# Shaping a minibinder against ParA

The starting design is a 67-residue minibinder, two helices joined by a loop, lying against a mostly helical surface of a putative ParA protein from Alphaproteobacteria.

Target: MASVLVVATSKGGTGKTTIAASLAAYWRSDGKRVAMLDTDPNQAATRWFRKGSSYDNVEAQATSDEHAIIGAVQDLSERADIVIVDTAGFGNQSMIYAVGIADLVLIPVMADEASLFEASKMKKVIQSASALTRREIAFRTVLNRVKRATVVRHTERQLEALGLNPVDARIGDRAVFQEASYHGSSPQELAPKATASMEIRRLARELEPALLKT

Starting design: SLEEEFEKERKEFLKEFSKILKIFYEFGKKEDPGFMSDEEFEKFAKEETKELEESLKKLIEILRKSR

Co-folded model of the target and the binder:
């Protein structure tokens, strides 16, 4: 039975699709069966996967119909170890439905106050979802597009103080992510020894305890 | 201002929060129709909304003081 990872944020430009695609490629290269559901009307993940052959072994579906999400995830789960759901934001009920069936919600955050505010809203949604669905829905935050170490440490302390469950991994603002997006590839494929690839691997390994239960 | 933006977002989100909770309540009822009565849900939703409001107000205050 597949585990469901929902990558969610209400703020655009936080890099959610980049993280979702990079994780898919990493887990696929690590021998996992990976599927993707793209619920964002922009279909950025769908377009990324179609640009080349790097994601041929990752089954992908797209829907912006919130009522189709549960069925799509169930269908993908028949052929996957991990189903990654890429979402839009709170103004779209698709994200709410995805959270309701998630095993883990990953919340990309930037080192700014708006991201902290949005993550705090998401935390409450997830806690309420767990209570009302009677499912253990975990969540973690990950700092993305980081540049300055001082700001990163300050933001990490704020995430911890607010109970936002930050992972240790941090995803830097790195050119290889743009190159991967342009070619429909991944950091692991383009530059397996580069810092970006090690950051994605570290992130993936931190998420696995919640996603790879036996 | 940033603080005014956060207050506006807080108020707008509180309006939507009850709809979000109802979606999750329907999930729970589908799996176990008797797990929570409508009256129990109303009480739960009232408390969750109060906690959300308090948490977001506290966060706005924290962000204001860190300027």
């Amino acid at each position: 039975m597949a585990s469901v990872l929902v990558v969610a944020t209400s703020k655009g430009g936080t890099g959610k699709t980049t993280i979702a695609a990079s994780l898919a490629a990493y887990w696929r290269s690590d021998g996992k069966r990976v599927a993707m559901l793209d619920t964002d009307p922009n279909q950025a993940a769908t377009r990324w996967f179609r640009k080349g052959s790097s994601y041929d072994n990752v089954e992908a579906q797209a829907t912006s119909d919130e009522h189709a999400i549960i069925g799509a995830v169930q269908d993908l789960s028949e052929r996957a170890d991990i189903v990654i759901v890429d979402t839009a934001g709170f103004g779209n009920q698709s994200m709410i439905y995805a959270v309701g069936i998630a095993d883990l919600v990953l919340i990309p955050v930037m080192a700014d106050e708006a991201s902290l505010f949005e993550a705090s809203k998401m935390k409450k949604v997830i806690q309420s979802a767990s209570a009302l669905t009677r499912r253990e829905i975990a969540f973690r935050t990950v700092l993305n597009r980081v540049k300055r170490a001082t700001v990163v440490r300050h933001t990490e302390r704020q995430l911890e103080a607010l109970g936002l469950n930050p992972v240790d991994a941090r995803i830097g603002d790195r050119a290889v992510f743009q190159e991967a997006s342009y070619h429909g590839s991944s950091p692991q494929e383009l530059a397996p020894k580069a810092t970006a690839s090690m950051e994605i691997r570290r992130l993936a390994r931190e998420l696995e305890p919640a996603l790879l239960k036996t | 201002s940033l603080e005014e933006e956060f207050e506006k977002e807080r108020k707008e989100f509180l309006k939507e929060f009850s709809k979000i909770l109802k979606i999750f309540y329907e999930f729970g009822k589908k799996e176990d129709p008797g797990f929570m009565s409508d009256e129990e849900f109303e009480k739960f939703a009232k408390e969750e909304t109060k906690e959300l409001e308090e948490s977001l107000k506290k966060l706005i205050e924290i962000l204001r003081k860190s300027r």

The binder's first helix sets F6 against target F117, F13 against target F90, and F24 and F27 on a largely nonpolar patch around target G100. Its loop covers target L132 and R134, while E48 and E51 in its second helix form salt bridges with target K124. All structures and binding outcomes here are computed predictions, not measurements.

## The loop and the nonpolar patch

Given F35N, the model expects much weaker binding than for the starting design. In the binder's loop, F35 rests on target L132 and R134, a cover that small, polar asparagine probably cannot supply. The candidate cannot be placed reliably, so its contacts are unknown.

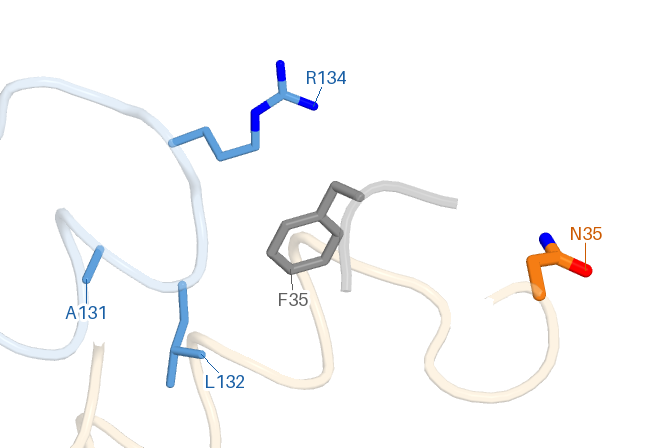
F35N laid onto the earlier pose, with the old side chain gray, the new one orange, and target A131, L132 and R134 blue. Dashes in these pictures mark polar contacts in a single prediction; the discussion ignores those that don't recur across predictions.

For the binder carrying F27Y+D32P, predicted association is on par with the starting design. Tyrosine exchanges target Y97 and G100 for I101. Proline gives up the loop's salt bridge to target R134, but a new hydrogen bond from the backbone of binder G28 to that arginine may compensate.

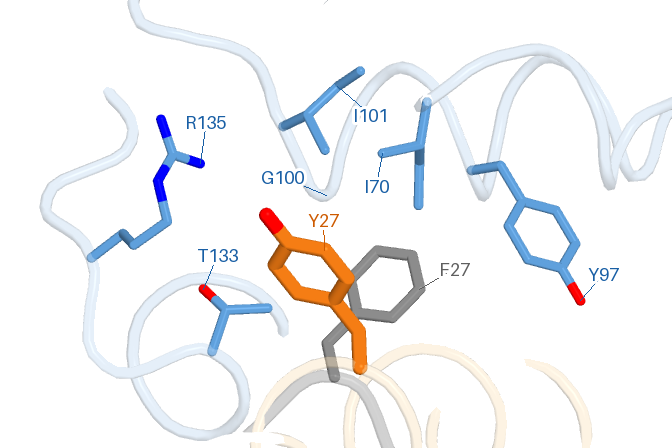
F27Y among target I70, Y97, G100, I101 and T133.

With F17W+F44L, modelled binding comes out weaker. Tryptophan in the first helix adds contact with target V125, while leucine in the second loses target A131. Distant contacts shift too, and neither mutation can be blamed alone.

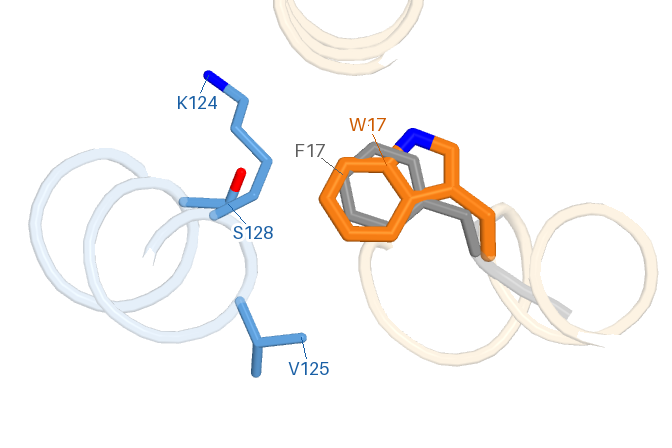
F17W beside target K124, V125 and S128.

The candidate F24V+F41N is predicted to bind far less readily. Binder F24 spans target I96, G100, V125, A129, L132 and T133, whereas valine reaches only A129 and L132. Asparagine in the second helix merely grazes target L132, so both mutations plausibly leave nonpolar surface uncovered.

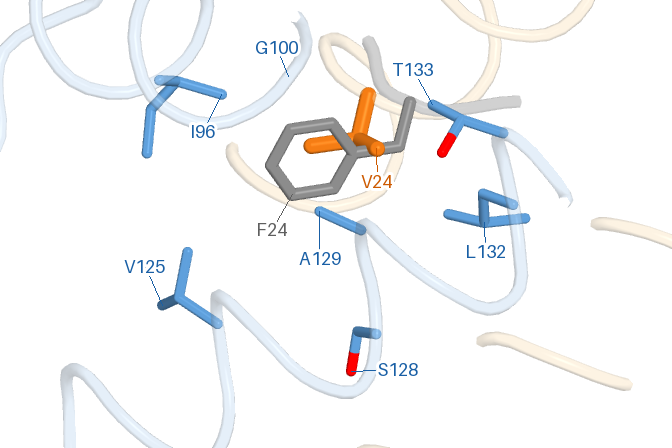
F24V facing target I96, G100, V125, A129 and L132.

## The helix ends near target F117

F6I+L21M may, by the prediction, make the binder less potent. Isoleucine keeps target F117 but loses E113 and A114, while methionine meets target L132 as leucine did. Binder E48 also loses its hydrogen bond to target S128, which may contribute.

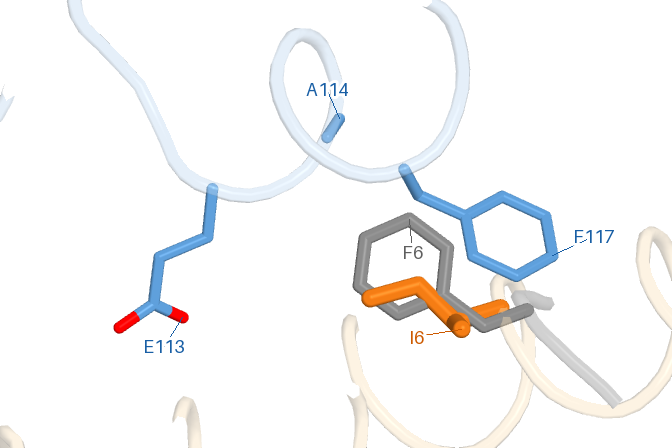
F6I beside target E113, A114 and F117.

As for L63A, computed binding is essentially unaffected. Binder L63, late in the second helix, leans on target E113, which alanine hardly reaches. That contact between a nonpolar and a charged side chain seems to be worth little.

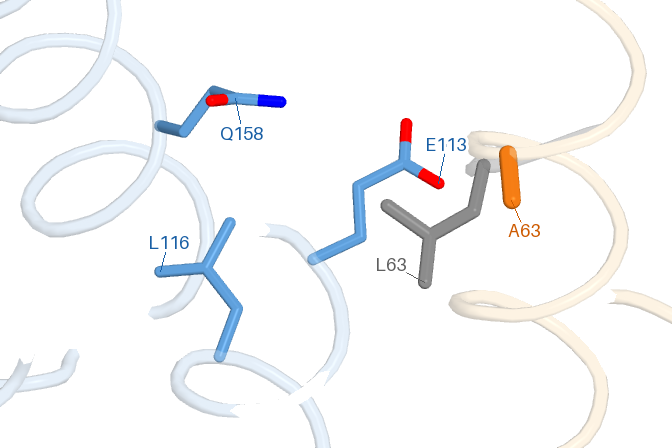
L63A near target E113, L116 and Q158.

Given F6I+L52R, the model expects greatly diminished binding, and the starting design remains the best design so far. Isoleucine again holds only target F117. Arginine keeps the second helix's contact with target K124 but brings positive charge beside a lysine, a possible extra penalty.

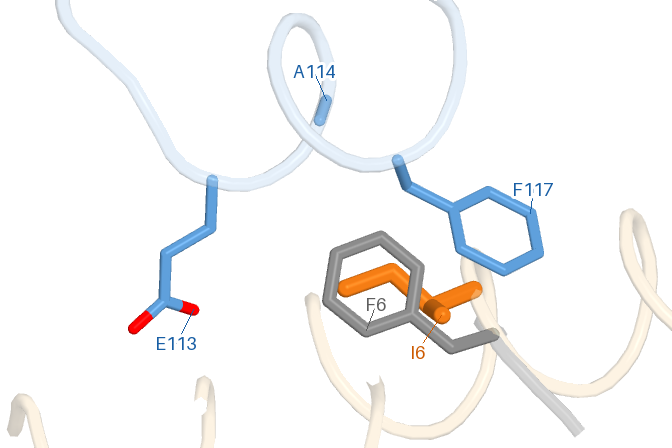
F6I with target E113, A114 and F117.

## Along the first helix

For the binder carrying F24L, predicted association is favored, making it the best design so far. Leucine retains target I96, A129 and L132, adds S128, and releases G100, V125 and T133. These contacts do not readily explain the gain. The next candidates carry L24.

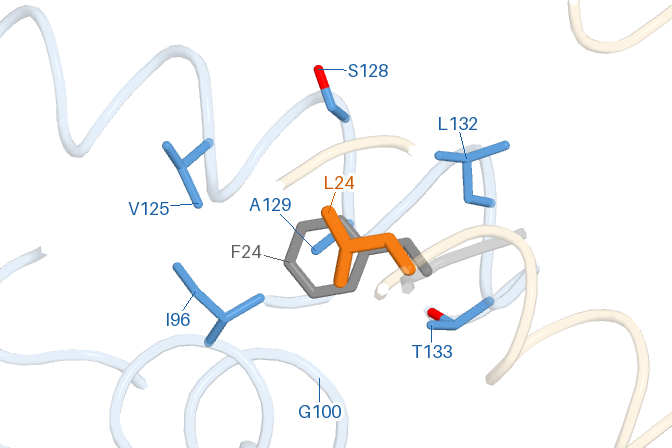
F24L among target I96, V125, S128, A129 and L132.

With E9A+F13Y, modelled binding comes out far weaker than for the best design so far. Alanine removes the salt bridge that binder E9 makes with target K11 in that design. Tyrosine keeps target F90 and K121 and hydrogen-bonds to the latter's backbone, so an added hydrogen bond does not guarantee a gain.

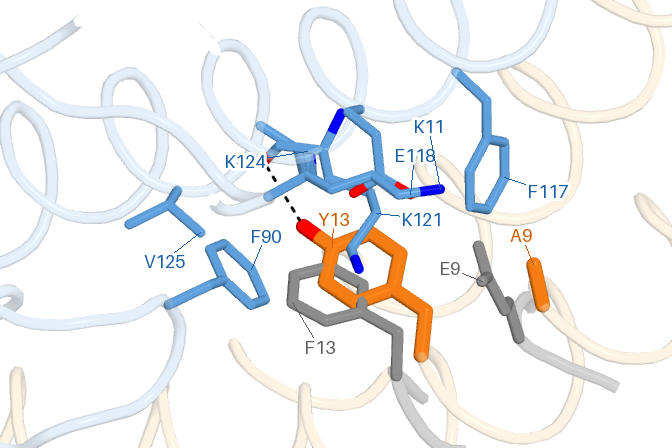
E9A and F13Y near target K11, F90, F117 and K121.

The candidate F6V+F13L is expected to bind less readily. Valine retains only target F117, and leucine shifts from target F90 to F117. Replacing both rings with smaller side chains may thin the packing here.

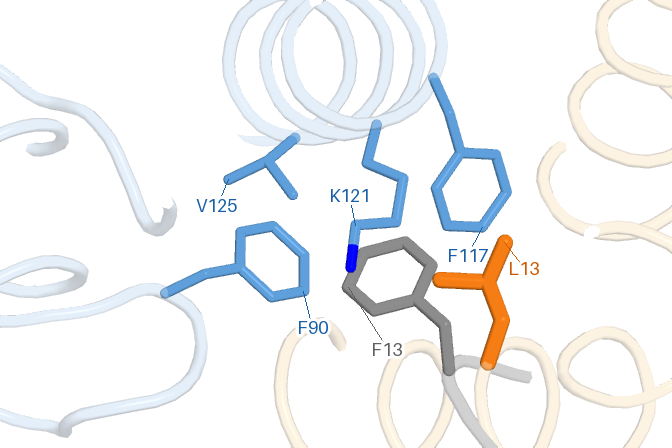
F13L beside target F90, F117, K121 and V125.

E9M+F27S may leave the binder far less potent, according to the model. Methionine still touches target F117 but cannot pair with K11. Serine only brushes target I70, where phenylalanine covered I70, G100 and T133. Either loss could matter.

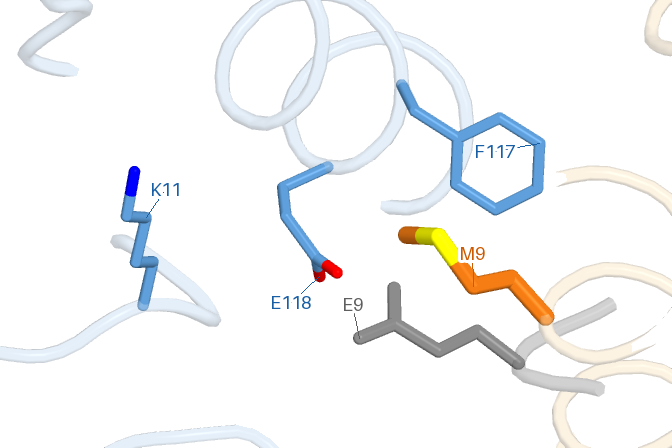
E9M near target K11, F117 and E118.

In the case of F27H+E48I, predicted binding suffers badly. The more polar histidine only skims the patch that phenylalanine covered. Isoleucine stays against target K124 but can form neither the salt bridge to it nor the hydrogen bond to target S128.

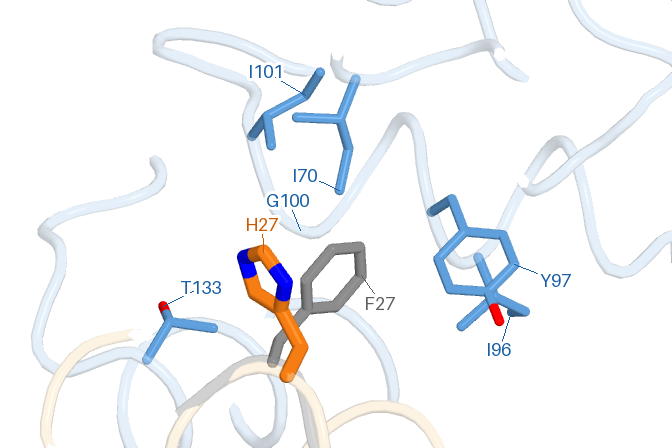
F27H among target I70, G100, I101 and T133.

Given F6L+L24Y, the model expects improved binding, and both mutations are carried forward. Tyrosine regains target G100, V125 and T133 and hydrogen-bonds to the backbone of target I96, while binder L6 touches only target F117. A ring with a polar tip seems suited to this patch, though the candidate does not separate the two mutations.

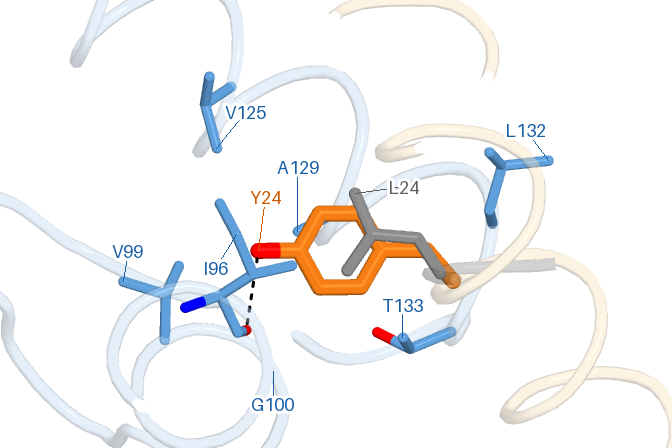
L24Y facing target I96, V99, G100, V125 and T133.

## Across both helices

For the binder carrying F13I+L59M, predicted association is strongly disfavored relative to the best design so far. Isoleucine loses target V125, whereas methionine preserves the second helix's contacts with target F117 and L162. This hints at the missing ring as the cause without isolating it.

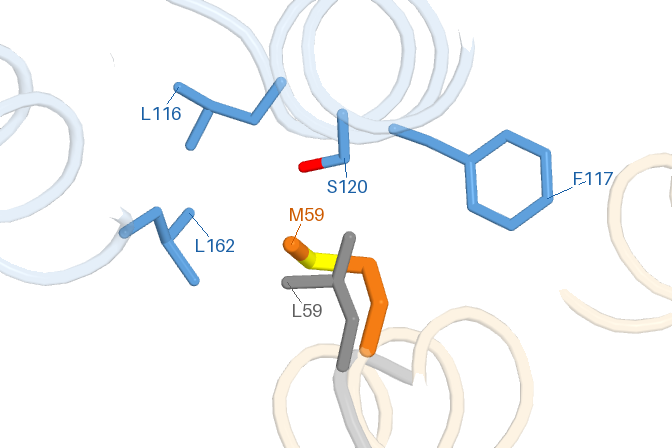
L59M beside target L116, F117, S120 and L162.

With L6A+E51L, computed binding comes out weaker. Alanine scarcely reaches target F117, and leucine forfeits a salt bridge to target K124. A salt bridge gained between binder R67 and target E113 apparently does not make up the difference.

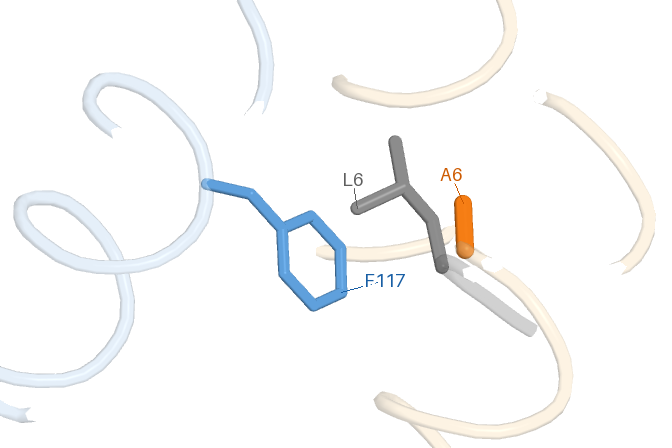
L6A next to target F117.

The candidate Y24F+E48L is predicted to bind less readily. Phenylalanine covers much the same patch but lacks the hydroxyl for bonding to target I96. Leucine drops the polar links to target K124 and S128, and binder E51 loses its salt bridge too, so the cost may be shared.

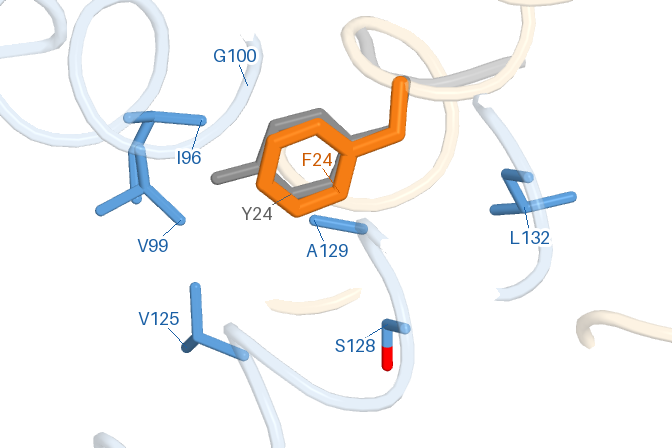
Y24F among target I96, G100, V125, S128 and L132.

Y24V alone may make the binder far less potent, the model suggests. Valine keeps only target A129 and L132 and loses the backbone hydrogen bond. It is probably too short to span the patch to target I96, which leucine, phenylalanine and tyrosine all reach.

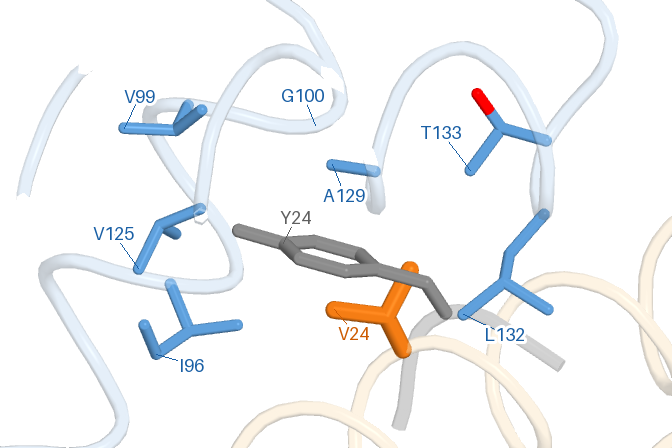
Y24V facing target I96, G100, A129 and L132.

As for E9D+L63F, predicted binding improves, and both mutations are kept. The shorter aspartate remains near the like charge of target E118 but gains a salt bridge to target K121 and contact with F117. Phenylalanine keeps target E113 and extends to nonpolar L116. Either or both could account for the gain.

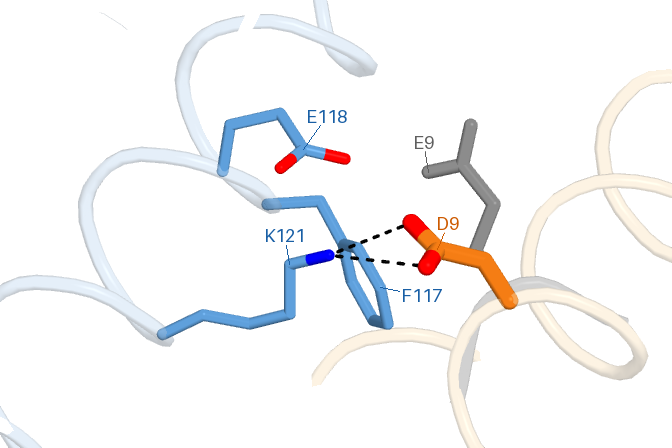
E9D beside target F117, E118 and K121.

## The whole interface

The overall best design carries F6L+E9D+F24Y+L63F. Its interface is confidently modelled, and it is predicted to bind far better than the starting design.

Final design: SLEEELEKDRKEFLKEFSKILKIYYEFGKKEDPGFMSDEEFEKFAKEETKELEESLKKLIEIFRKSR

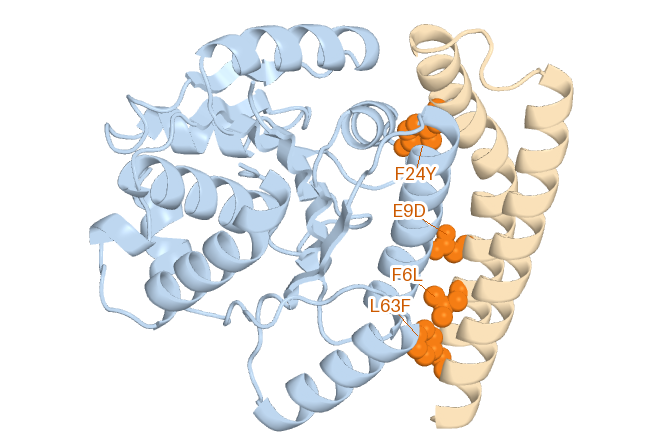
The final complex, with the target pale blue, the binder pale orange and the mutated side chains as orange spheres.

The predictions favor large side chains on the target's patch around I96, G100 and L132. At binder position 24, leucine outperforms phenylalanine, and the best design uses tyrosine, which adds a backbone hydrogen bond. Position 27 appears to suit phenylalanine or tyrosine, and loop position 35 phenylalanine.

Toward target F90, L116 and F117, the favored binder presents nonpolar L6, F13 and F63. Its acidic D9, E48 and E51 pair with target K121 and K124. Support for these choices comes from paired mutations, so it is less direct.

The predictions argue most clearly against valine at binder position 24 and asparagine at 35. More tentatively, they discourage serine or histidine at 27, replacing F13, making the acidic positions 9, 48 and 51 nonpolar, and placing positive charge beside target K124.